The target is the thiosulfate oxidation carrier complex protein SoxZ from Alphaproteobacteria.

Target sequence: MKKPPRIKLPEAINPGQIIEVKTLATHVMETGNRKDGTGKIIPRNIIHTFTATFEGEEVFSATLGSGIAANPYIAFFMKVPGPGTLTLTWLDDAGTTTVEKVPLSVA

Starting nanobody, numbered sequentially along the chain: EVQLVESGGGLVQPGRSLTLSCAASGFTVVIFANGWYRQAPGKQRELVAAINGDSITYADSVKGRFTISRDNAKNSIYLQMNSLRPEDTALYYCARLRVPGGKYKPKYWGQGTQVTVSS

Predicted structure:
Amino acid sequence: MKKPPRIKLPEAINPGQIIEVKTLATHVMETGNRKDGTGKIIPRNIIHTFTATFEGEEVFSATLGSGIAANPYIAFFMKVPGPGTLTLTWLDDAGTTTVEKVPLSVA
Amino acid sequence: EVQLVESGGGLVQPGRSLTLSCAASGFTVVIFANGWYRQAPGKQRELVAAINGDSITYADSVKGRFTISRDNAKNSIYLQMNSLRPEDTALYYCARLRVPGGKYKPKYWGQGTQVTVSS
């Protein structure tokens, strides 16, 4: 069963505030260095790209390597100029695109 | 560096079809909103079609005739143009879009590809 990513934000956000966005994705992060019971390399399958956009503008991105453990935790800071939609995208080696859309309100 | 390169324009007769391609580099097309704009002589650039995740928008003048699509593996967007008319004659631009307040605003442009529909 695929679990949705968990996203944590401050409860109250003022216009122009810099906030910390905390994310936790459920993913095996298979390194490509592990062998199965027959000695054959298990193919790499990691989240390799994480991108955050706000109203269609990139506010953060990261390229992940195979050294990142399962269920990667990614946190970043962003300025929130006003209300809008934060879109978080995880892209893995299997071609799976996971998207979370988070509406942000401001006080 | 963000780049958008259009191709597939040309001279075609009315009623015929044409497919435009836009190859993107420097970003992943599925992550952003993208679209096709066109500029006829003496006119402003106008939105033809946009794709943003699963959401697709068309200008009224092209609905039912044009189809926008995205190929994530080729990092490209396409515009299938059927039943072409002389008024579709324009320089067609691919663009990456911002979405402030739910409205598309272009941020990066391609060089454009000419489509001419004439007898």
């Amino acid at each position: 069963m695929k679990k949705p990513p968990r996203i944590k934000l401050p409860e109250a956000i003022n216009p122009g505030q810099i906030i910390e966005v905390k994310t936790l994705a459920t993913h095996v992060m298979e390194t490509g260095n592990r062998k199965d019971g027959t000695g054959k390399i298990i193919p790499r399958n990691i989240i390799h790209t994480f991108t955050a956009t706000f109203e269609g503008e990139e506010v953060f991105s990261a390229t992940l390597g195979s050294g990142i453990a399962a269920n990667p935790y990614i946190a970043f800071f962003m300025k929130v100029p006003g209300p809008g939609t934060l879109t978080l995208t995880w892209l893995d080696d299997a071609g799976t695109t996971t998207v979370e859309k988070v509406p942000l309100s401001v006080a | 560096e963000v780049q958008l390169v259009e191709s597939g324009g040309g001279l075609v007769q009315p009623g015929r079809s044409l497919t435009l391609s836009c190859a993107a580099s420097g970003f992943t097309v599925v992550i952003f909103a993208n679209g096709w704009y066109r500029q006829a002589p003496g006119k402003q650039r106008e939105l033809v079609a946009a794709i943003n995740g699963d959401s697709i928008t068309y200008a009224d003048s092209v609905k039912g005739r044009f189809t926008i699509s995205r190929d994530n593996a080729k990092n490209s967007i396409y515009l299938q143009m059927n039943s072409l008319r002389p008024e579709d004659t324009a320089l067609y631009y691919c663009a990456r879009l911002r979405v402030p307040g739910g409205k598309y605003k272009p941020k990066y442009w391609g060089q454009g590809t000419q489509v001419t529909v004439s007898s």

All structures here are computed, and each effect on binding reflects how a structure prediction model judges the interface, with nothing measured.

The first variant carries P100K in the binder's CDR3, where Pro100 only grazes target Glu55. It scores far below the starting design. The model cannot place this variant on the target with confidence, so there are no lysine contacts to interpret. Proline restricts the backbone, and it may matter here by shaping the loop. The starting design remains the parent sequence, the best design so far and the one on which the next substitution is made.

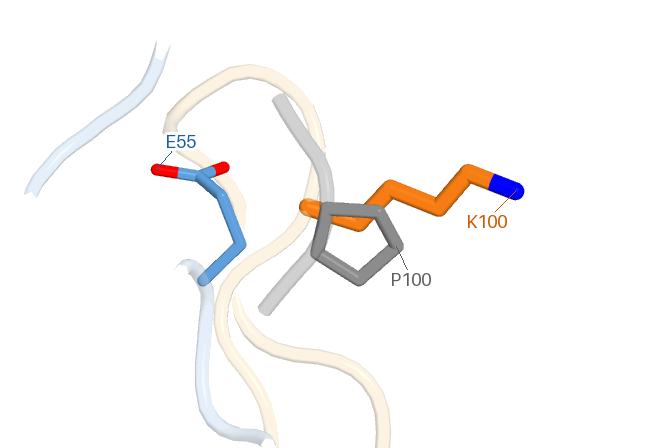
P100K beside target Glu55, with the old side chain in gray, the new one in orange and the target in blue. In every panel, a dashed line is a polar contact in that particular model; only those that persist from model to model count as bonds in the text.

G53H changes a CDR2 glycine that has no lasting contact with the target. The predicted effect is positive, and His53 joins the parent sequence. The histidine rests against target Thr87 and Val99, both in strands. It probably helps by reaching a surface that glycine, having no side chain, leaves uncovered.

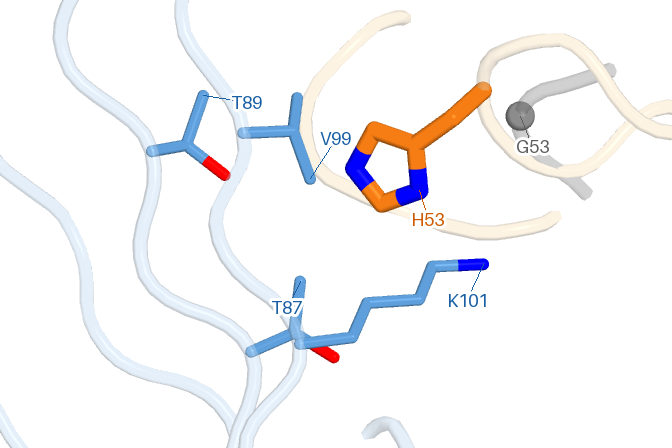
G53H with target Thr87, Thr89, Val99 and Lys101.

In CDR3, V99T replaces the binder's own Val99, whose backbone hydrogen bonds to the backbone of target Glu55. This variant scores above the parent sequence, and the substitution is carried forward. Thr99 keeps that bond and adds hydrogen bonds to the backbone of target Glu55 and Gly56, while binder Phe32 loses contact with target Glu58. Threonine has nearly the shape of valine, so the likely gain is a hydroxyl that engages the target loop without needing extra room.

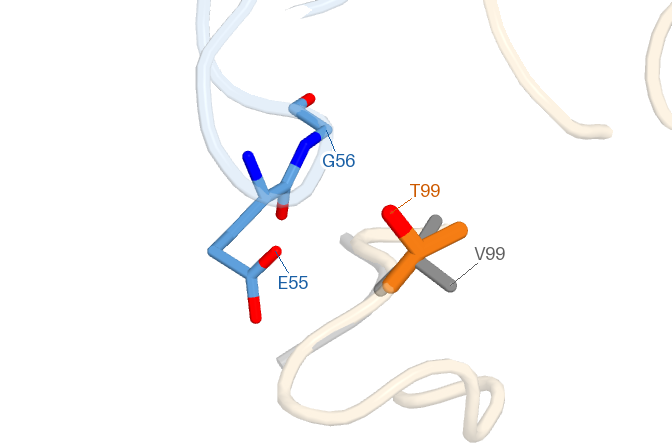
V99T beside target Glu55 and Gly56.

H53F exchanges one ring for another in CDR2, where His53 now lies against target Val99. The predicted effect is negative. Phe53 contacts target Thr87 as well as Val99, so a loss of packing does not explain the result. The smaller, polar ring of histidine may be better suited to a patch that includes threonine hydroxyls.

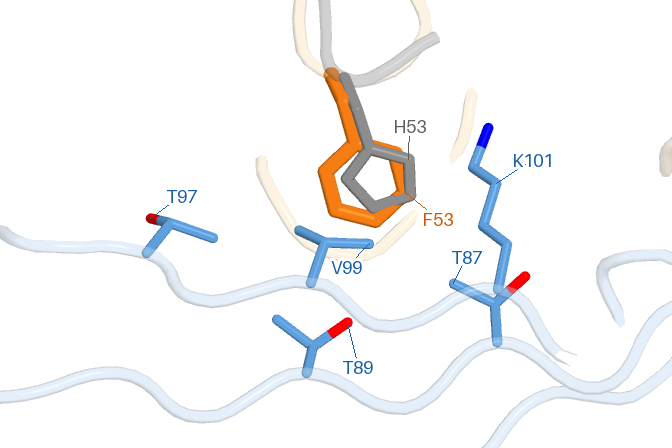
H53F with target Thr87, Thr89, Thr97, Val99 and Lys101.

G101F puts a side chain on CDR3 Gly101, whose backbone hydrogen bonds to target Glu55. The variant scores below the parent sequence. Phe101 retains the bond, but its ring finds no new partner. The contacts give no clear cause, though glycine may allow a backbone conformation that is less comfortable for a bulky residue.

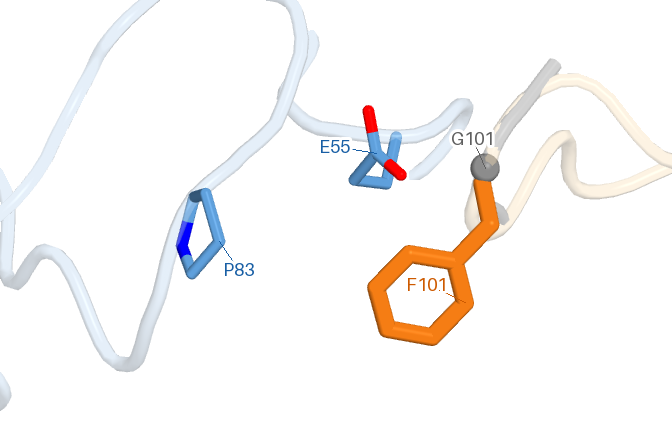
G101F with target Glu55 and Pro83.

Next door, P100A removes the ring of binder Pro100, which lightly brushes target Glu55. Here the predicted effect is negative. Ala100 makes no persistent contact, and its neighbors change theirs: binder Arg98 gains contact with target Gly56, but binder Thr99 loses its bond to the Gly56 backbone and binder Gly101 its bond to Glu55. This suggests that proline contributes indirectly, by positioning the residues on either side.

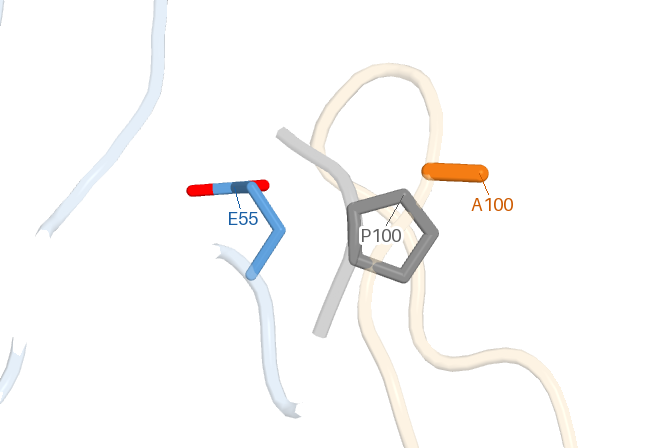
P100A beside target Glu55.

V30Y enlarges a CDR1 valine that sits against target Leu91 and Thr97. This variant scores far below the parent sequence. Tyr30 keeps the contact with target Thr97 and reaches Thr89 and Val99, but gives up Leu91. The long aromatic side chain seems a poor replacement for a compact hydrophobic fit against that leucine.

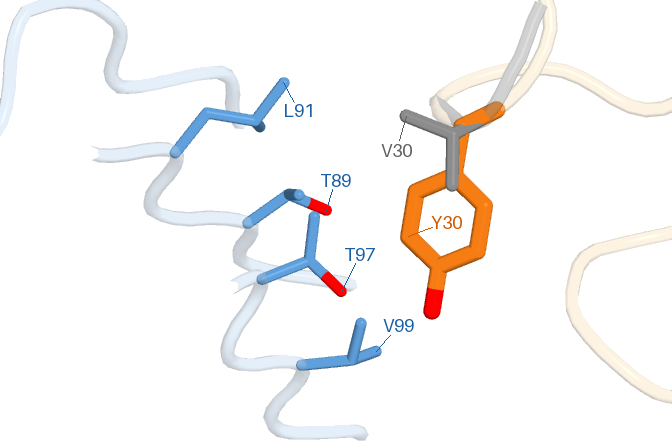
V30Y with target Thr89, Leu91, Thr97 and Val99.

Near the base of CDR3, L97N replaces a leucine that has only a marginal contact with target Gly56. The predicted effect is strongly negative. No reliable arrangement of the complex emerges, so the cause cannot be read from contacts. One possibility is that Leu97 gives the binder's own loop a hydrophobic support that polar asparagine cannot supply.

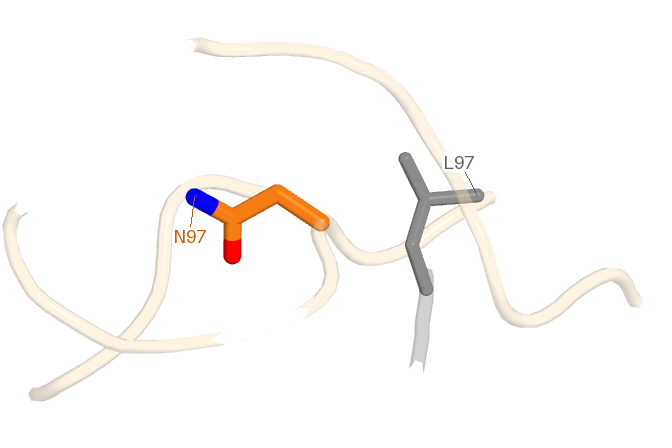
L97N in the binder, with no target residue near enough to be drawn.

V30S puts a small polar residue in place of binder Val30, the CDR1 partner of target Leu91 and Thr97. It scores far below the parent sequence. Ser30 just skims Thr97 and no longer meets Leu91. Serine and tyrosine differ greatly in size, yet both lose the leucine, which supports the inference that this nonpolar contact is what makes valine useful.

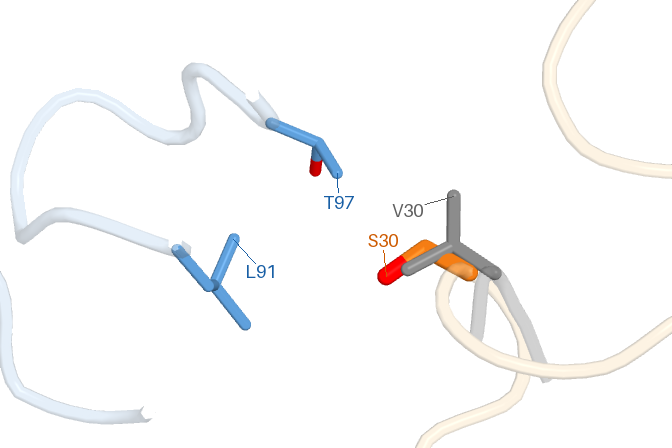
V30S with target Leu91 and Thr97.

H53M swaps the CDR2 histidine, in contact with target Val99, for a flexible nonpolar chain. The predicted effect is large and negative. Met53 still lies against Val99, so the contacts leave the drop unexplained. Taken with phenylalanine, it suggests that filling the space is insufficient, and that both the rigidity and the polarity of histidine may count.

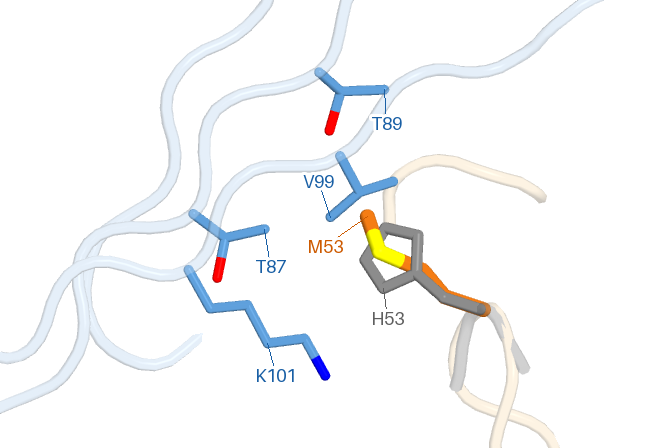
H53M with target Thr87, Thr89, Val99 and Lys101.

In CDR1, T28I replaces a threonine that scarcely reaches target Leu91. The variant scores above the parent sequence, and Ile28 is kept alongside His53 and Thr99. The isoleucine settles against Leu91. It preserves the branched shape of threonine while being longer and nonpolar, and probably extends the hydrophobic cluster that binder Val30 forms with the same leucine.

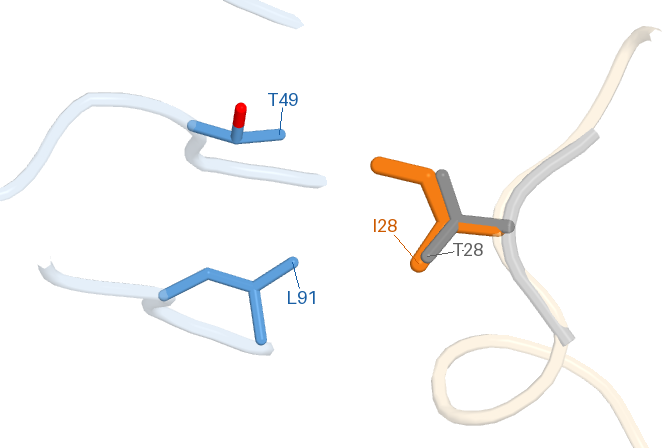
T28I with target Thr49 and Leu91.

F32W enlarges the aromatic side chain of CDR1 Phe32, which rests on target Thr53. Its predicted effect is strongly negative. Trp32 keeps that contact and spreads onto target Gly56, Glu57 and Glu58. A broader footprint need not be a better one: the larger ring may crowd the segment that CDR3 engages, or screen the glutamates from water without balancing their charge.

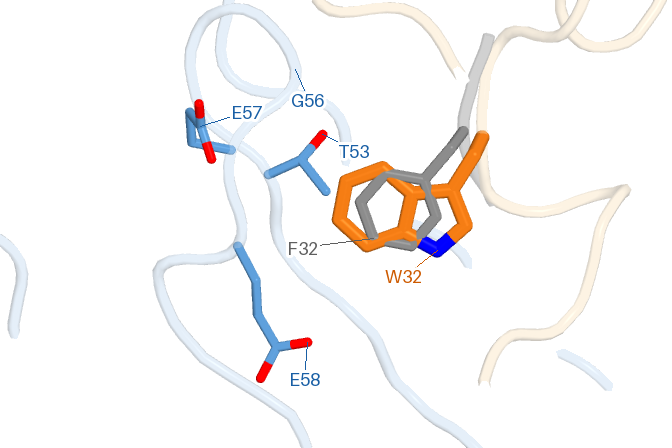
F32W with target Thr53, Gly56, Glu57 and Glu58.

P100A is now made in the parent sequence that includes Ile28, where binder Pro100 still only grazes target Glu55. The variant scores below that parent. Ala100 has no stable partner, and binder Arg98 again picks up target Gly56. Binder Thr99 loses its side-chain bonds to the backbone of target Glu55 and Gly56, and binder Gly101 loses its bond to Glu55. A similar disturbance in both backgrounds strengthens the idea that proline organizes the loop.

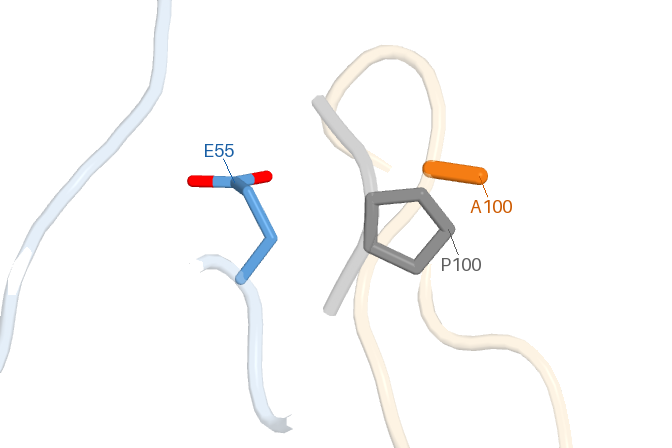
P100A in the Ile28 background, beside target Glu55.

H53G strips the side chain from binder His53, which in the current parent sequence touches target Thr87 and Val99. This variant scores far below its parent. Gly53 keeps no steady hold on the target. The reversal agrees with G53H and suggests that the CDR2 contact is still needed after the changes in CDR1 and CDR3.

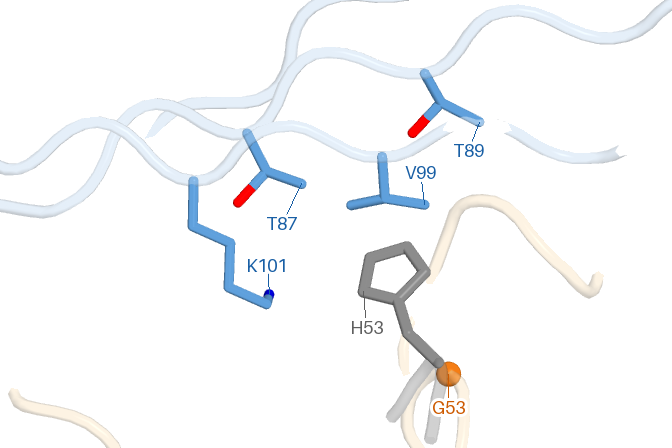
H53G with target Thr87, Thr89, Val99 and Lys101.

T99N alters binder Thr99, which bonds through its main chain to the backbone of target Glu55 and through its side chain to the backbone of Glu55 and Gly56. The predicted effect is negative. Asn99 preserves the main-chain bond and the bond to Gly56, but lacks the side-chain bond to Glu55. Its longer amide probably matches the geometry of this loop less well than the threonine hydroxyl does.

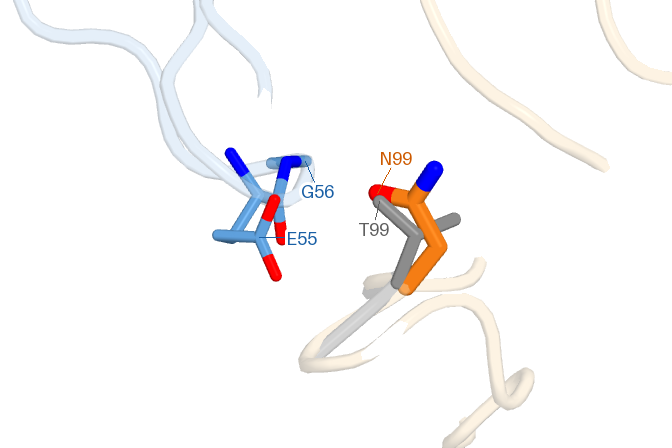
T99N beside target Glu55 and Gly56.

G102H adds a ring at CDR3 Gly102, which makes only glancing contact with target Glu55. The variant scores far below the parent sequence. His102 finds no consistent contact, and binder Thr99 loses its hydrogen bonds to target Glu55 and Gly56, including the one between backbones. Glycine likely permits a turn or a close approach that histidine cannot accommodate.

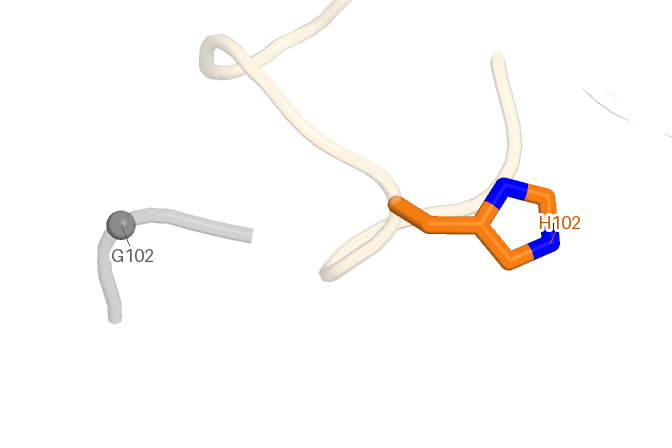
G102H, with the old binder laid onto the new pose and no target residue close enough to be drawn.

The best design overall combines T28I, G53H and V99T. It scores far above the starting design, and its interface is predicted with confidence.

Final sequence: EVQLVESGGGLVQPGRSLTLSCAASGFIVVIFANGWYRQAPGKQRELVAAINHDSITYADSVKGRFTISRDNAKNSIYLQMNSLRPEDTALYYCARLRTPGGKYKPKYWGQGTQVTVSS

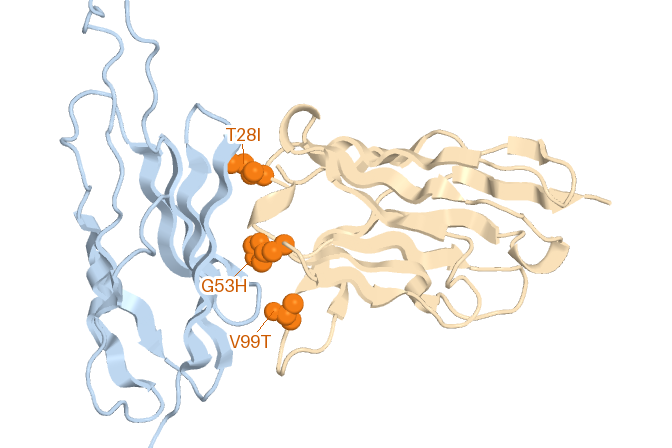
The whole final complex, with the target in pale blue, the binder in pale orange and the side chains of Ile28, His53 and Thr99 as orange spheres.

On the strands of SoxZ, the predictions favor branched, nonpolar CDR1 side chains around target Leu91. Binder Ile28, Val30 and Ile31 all meet that leucine, with Val30 also reaching target Thr97 and Ile31 reaching target Thr51 and Thr89. Binder Phe32 covers target Thr53 and is preferred to tryptophan. In CDR2, histidine at position 53 suits target Thr87 and Val99 better than glycine, phenylalanine or methionine.

At the target's Glu55 and Gly56 loop, the predictions favor hydrogen bonds from a short hydroxyl side chain at binder position 99 and from the backbone of Thr99 and Gly101. Binder Arg98 and Lys107 form salt bridges with target Glu57, although no variant tests them, or Ile31. Binder Leu97, Pro100 and Gly102 are best kept even though they hardly touch the target, probably because they hold CDR3 in shape. The changes to avoid, for predicted binding, are those that give up contact with target Leu91, add bulk at binder positions 30, 32, 101 or 102, or disturb the hydrogen bonds between CDR3 and the target loop.